Side-chain substitutions in a minibinder against a DUF4198 domain-containing protein

Target, a DUF4198 domain-containing protein from Actinomycetota (possibly a single domain of it): MQPGGRFRQQVVFPSPGRYRVIVDVYPKQQLPLPNFQLFKDVQVRGVPKPQPLGSYHAIQHIGGFTFTAPKHPQLRAIQAALMTVHVTDAAGKPTRFVPWYGALAHAIFFHVGTLDYFHTHVCAPGASGCTSLIAGASVVGRSSAPGKLTIGILLPTAGTWKLFLQSKPNGKLVTVPYVLKAR

Starting binder, 72 residues: GRAVTITFELTARKNDDGTATFRLSSSDTSPEDDDVVVVPYARYKEARATLIVLDGERGKPKMEKQRSITVQ

The site consists mostly of β-strands. The binder's first strand pairs with the target backbone from Gly5 to Phe13, and its fourth strand runs along target Arg20 to Lys28. Binder side chains cover the target's nonpolar Phe7, Val11, Phe13, Val23, Phe36 and Leu38, while polar groups surround target Lys40. All structures and effects on binding described here are computed, not measured, and may be mistaken. Each round modifies the current lead, initially the starting binder.

Round 1 changes isoleucine 69 to valine, and predicted binding is unchanged. In the fifth strand, isoleucine rests against target Gly5 and Arg6, whereas the shorter valine reaches only Gly5. The lost contact appears to matter little, and the substitution is not kept.

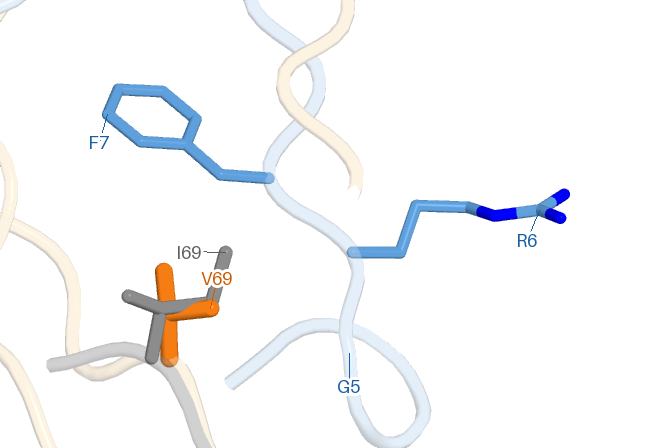
Isoleucine 69 to valine, with the old side chain in gray, the new one in orange, and target Gly5, Arg6 and Phe7 in blue. Throughout, dashed lines are the polar contacts of just the one model drawn; the text follows the consensus of the predictions, so the two can differ.

Round 2 combines aspartate 35 to serine with serine 68 to threonine, a pair predicted to be neutral. In the third strand, Ser35 preserves the contact with target Leu38 and the hydrogen bond to the backbone of target Phe39. Binder Thr68 loses serine's hydrogen bond to target Lys28, and binder Asp34 its salt bridge to target Lys40. The starting binder remains the current lead.

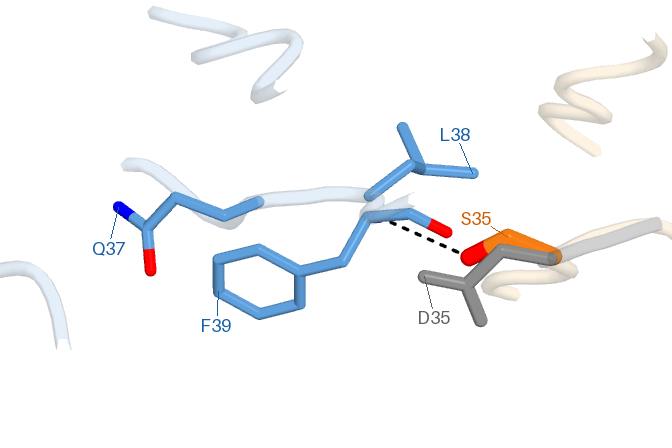
Aspartate 35 to serine, beside target Gln37, Leu38 and Phe39.

In round 3, arginine 67 to tyrosine, the modelled interface improves. Both side chains lie against target Phe7 from the fifth strand, but tyrosine adds a hydrogen bond to target Gln9. A ring tipped with a hydroxyl plausibly suits these aromatic and polar neighbours. New contacts from binder Lys62 to target Val12 and Tyr19 may also contribute. Tyr67 is carried forward.

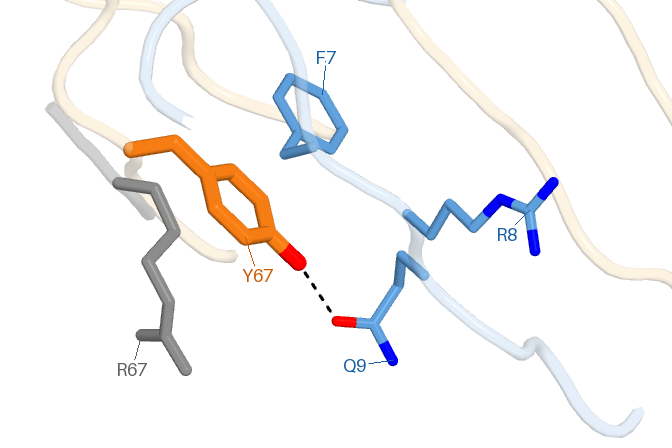
Arginine 67 to tyrosine, with target Phe7, Arg8 and Gln9.

Round 4, leucine 10 to phenylalanine, comes out level with the current lead in the prediction. This first-strand residue keeps its backbone pairing with target Phe7 and its packing against Phe7 and Val23, and the ring extends to target Val25 and Leu38. However, binder Phe22 loses contact with target Leu38, and binder Leu51 with target Val23, suggesting that packing is merely redistributed. Leucine stays.

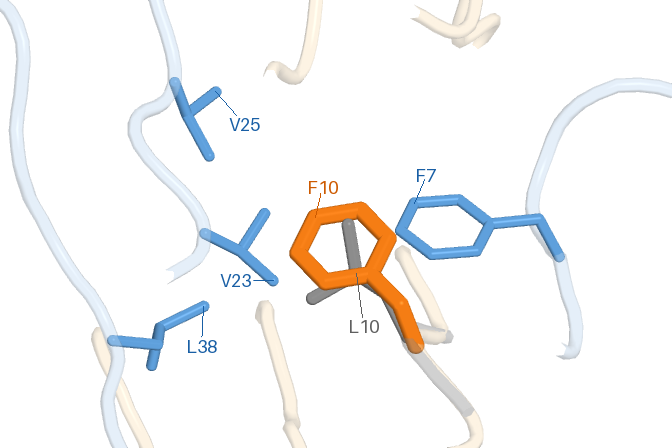
Leucine 10 to phenylalanine, among target Phe7, Val23, Val25 and Leu38.

Round 5 changes isoleucine 6 to arginine and is predicted to be neutral. Arginine retains the first strand's backbone hydrogen bond to target Val11 and still meets target Phe13, though no longer Val42. Its aliphatic stem may partly stand in for isoleucine. The substitution is not adopted.

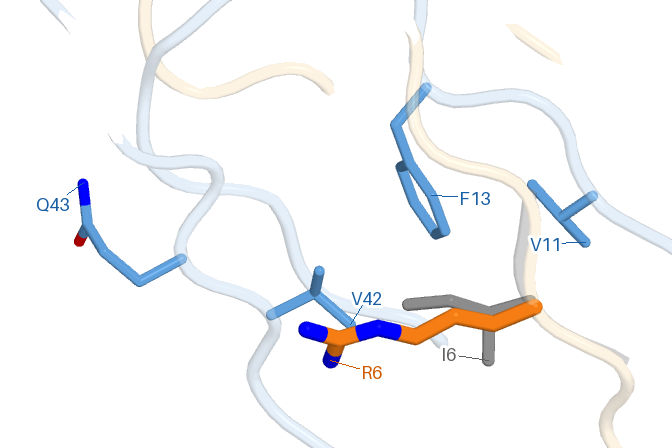
Isoleucine 6 to arginine, near target Val11, Phe13, Val42 and Gln43.

Round 6 changes glycine 59 to methionine, and predicted binding is improved. At the start of the fifth strand, glycine offers only a backbone hydrogen bond to target Lys162. Methionine keeps that bond and settles against target Leu53, Phe110, Val112 and Leu115. Covering this hydrophobic patch with a flexible nonpolar side chain is the likely source of the gain. Met59 joins Tyr67 in the current lead.

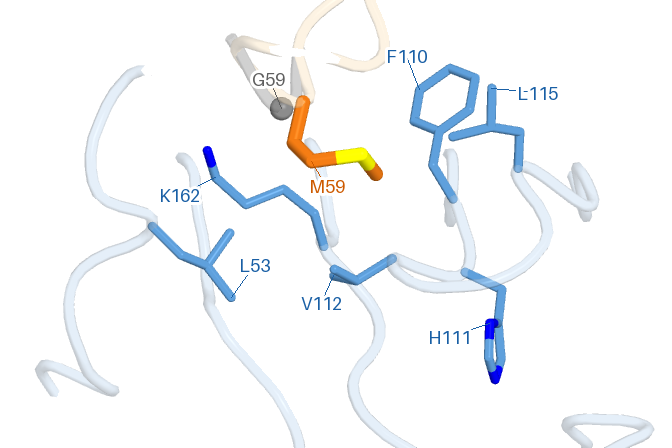
Glycine 59 to methionine, with target Leu53, Phe110, Val112, Leu115 and Lys162.

Glutamate 46 to lysine, in round 7, leaves predicted binding unchanged. Either residue pairs through its backbone with target Lys28 and lies against it. Tolerance of a charge reversal suggests that this fourth-strand position depends little on charge. Glutamate is retained.

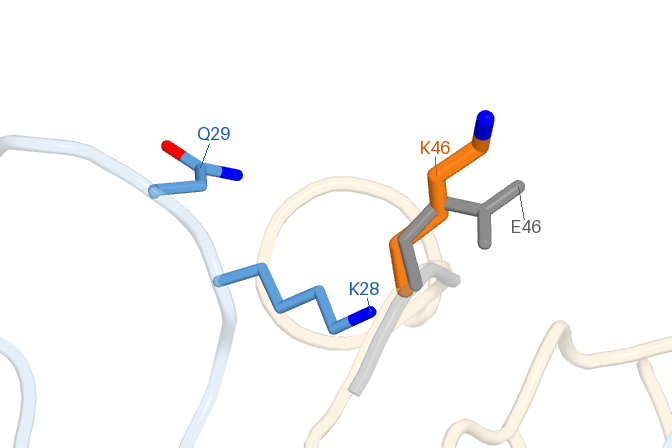
Glutamate 46 to lysine, beside target Lys28 and Gln29.

Round 8 pairs threonine 5 to isoleucine with alanine 49 to histidine, and the result is about equal by the score. Binder Ile5 contacts target Gln10 as threonine does. In the fourth strand, His49 presses against target Phe7 and Val25, which alanine only grazes, but binder Leu10 and Leu51 lose their packing on that same Phe7. These changes may offset one another, and neither substitution is kept.

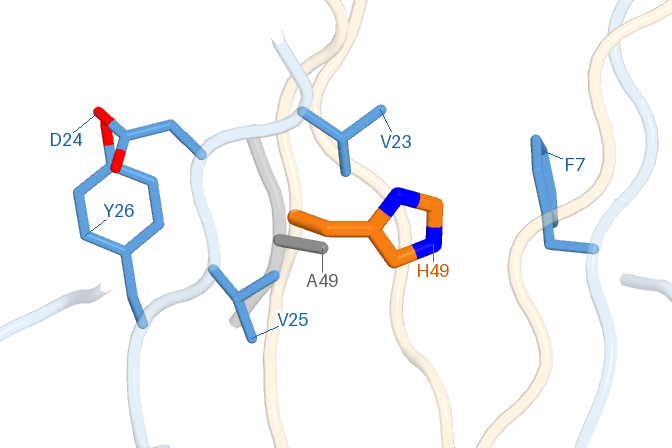
Alanine 49 to histidine, with target Phe7 and Val23 through Tyr26.

Round 9 repeats leucine 10 to phenylalanine, now with binder Met59 present, and is predicted to be neutral. The ring again reaches target Val25 and Leu38, while binder Phe22 gives up its own contact with Leu38. Binder Ser26 and Asp34 also lose polar bonds to target Lys40. The extra bulk brings no evident net benefit, and leucine stays.

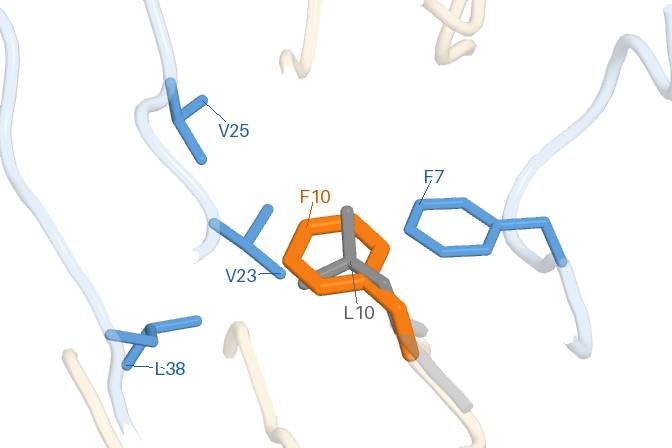
Leucine 10 to phenylalanine, shown against target Phe7, Val23, Val25 and Leu38.

With methionine 59 to valine in round 10, the modelled interface holds steady. Valine keeps the backbone hydrogen bond to target Lys162 and touches Lys162 and Val112, but loses the packing against target Leu53, Phe110 and Leu115. Partial coverage of the patch therefore seems sufficient. The current lead keeps methionine.

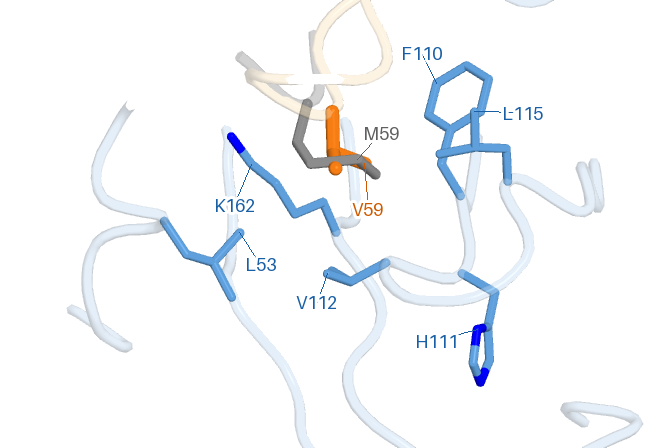
Methionine 59 to valine, with target Leu53, Phe110, Val112, Leu115 and Lys162.

Round 11 combines leucine 10 to lysine with phenylalanine 22 to leucine, and the modelled interface deteriorates. The first strand slips by two residues: binder Lys10 pairs with target Gly5 instead of Phe7, and binder Val4 with target Val11 instead of Phe13. In the second strand, Leu22 still meets target Phe36 but loses Val25 and Leu38. The slip may spare lysine from burial among nonpolar groups, although the effects of the two substitutions cannot be separated. Both are discarded.

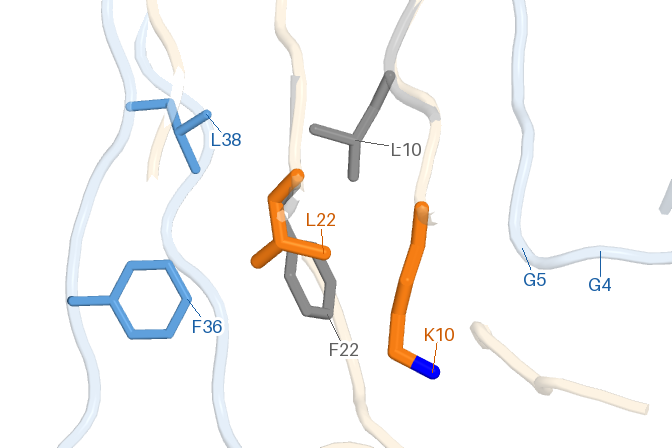
Leucine 10 to lysine and phenylalanine 22 to leucine, with the old binder overlaid on the new pose, near target Gly4, Gly5, Phe36 and Leu38.

In round 12, serine 26 to aspartate, predicted binding is unchanged. This second-strand residue trades a hydrogen bond to target Lys40 for a salt bridge. That lysine already has polar partners on the binder, which may explain why an added charge achieves little. Serine is retained.

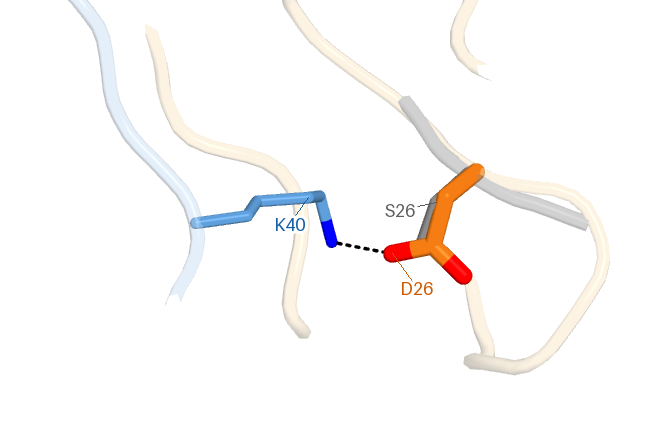
Serine 26 to aspartate, beside target Lys40.

Round 13, lysine 45 to glutamine, comes out even in the prediction. The lysine sits in a loop and has no consistent contact with the target, and glutamine only brushes target Gln29. The position appears peripheral, and the current lead stands.

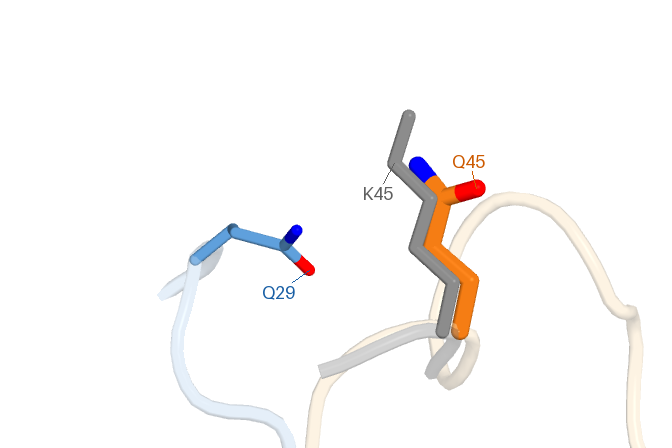
Lysine 45 to glutamine, near target Gln29.

Round 14 changes methionine 59 to glutamate and is predicted to be strongly deleterious. Glutamate loses both the hydrophobic packing and the backbone hydrogen bond, merely skimming target Gly54 and Lys162. Nearby, binder Glu57 loses contacts with target Gly17 and Arg18. Since the smaller valine is tolerated, the likely cause is the cost of placing a carboxylate against a nonpolar patch. Methionine stays.

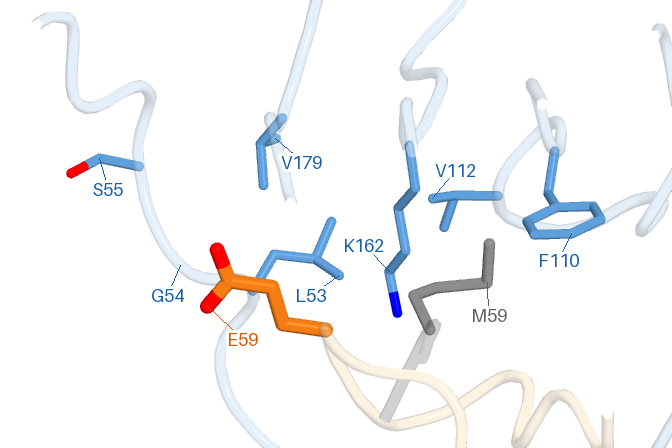
Methionine 59 to glutamate, with target Leu53, Gly54, Phe110, Val112 and Lys162.

Round 15 combines proline 61 to isoleucine with glutamate 64 to glutamine, and the pair comes out ahead in the prediction. Both lie in the fifth strand. Ile61 keeps proline's contact with target Phe164 but not Phe110, while Gln64 forms a hydrogen bond to target Gln166, which glutamate scarcely reaches. The amide may be the better partner because it can both donate and accept, and removing proline may relax the strand, but neither substitution can be credited alone. Both are carried forward.

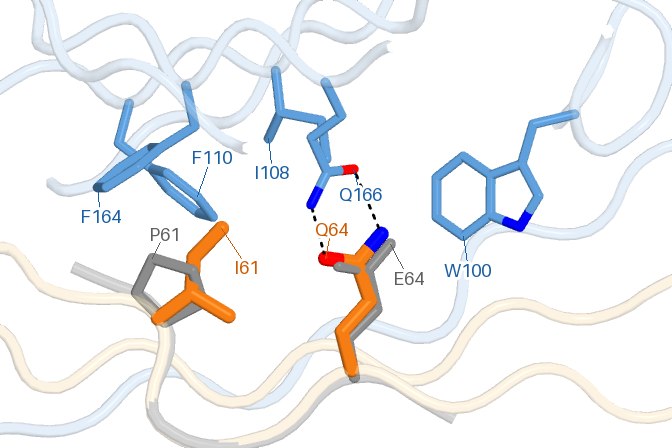
Proline 61 to isoleucine and glutamate 64 to glutamine, with target Trp100, Ile108, Phe110, Phe164 and Gln166.

The best design overall carries Met59, Ile61, Gln64 and Tyr67. It is far superior to the starting binder by the score, and its interface is predicted with confidence.

Final binder: GRAVTITFELTARKNDDGTATFRLSSSDTSPEDDDVVVVPYARYKEARATLIVLDGERMKIKMQKQYSITVQ

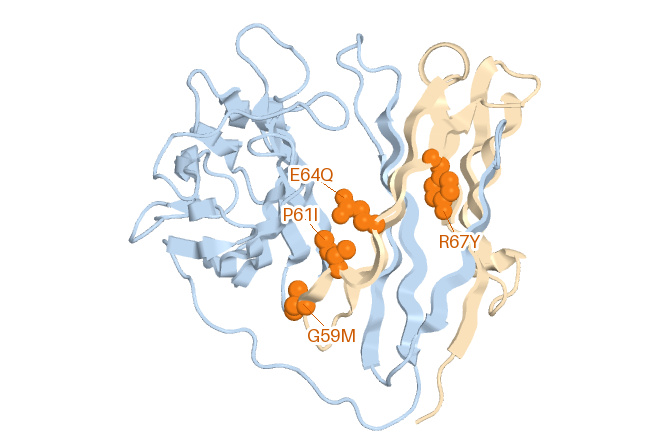
The final complex, with the target in pale blue, the binder in pale orange, and side chains that differ from the start as orange spheres.

Against this target, the predictions favor a binder whose first and fourth strands pair with the target backbone, supported by nonpolar side chains such as binder Ile6, Phe8, Leu10, Phe22, Leu24 and Ile52, with polar groups around target Lys40. Much of this framework is inferred from contacts alone. The gains all come from substitutions in the fifth strand: a hydrophobic residue at 59 for the patch around target Val112, where methionine and valine fare similarly; tyrosine at 67 for target Phe7 and Gln9; and isoleucine at 61 together with glutamine at 64, facing target Phe164 and Gln166.

The predictions disfavor glutamate at binder position 59 most strongly, and also lysine at 10 combined with leucine at 22. Extra bulk at 10 or 49, where neighbours already cover the target, and changes of charge at 6, 26, 45 or 46 bring no predicted advantage.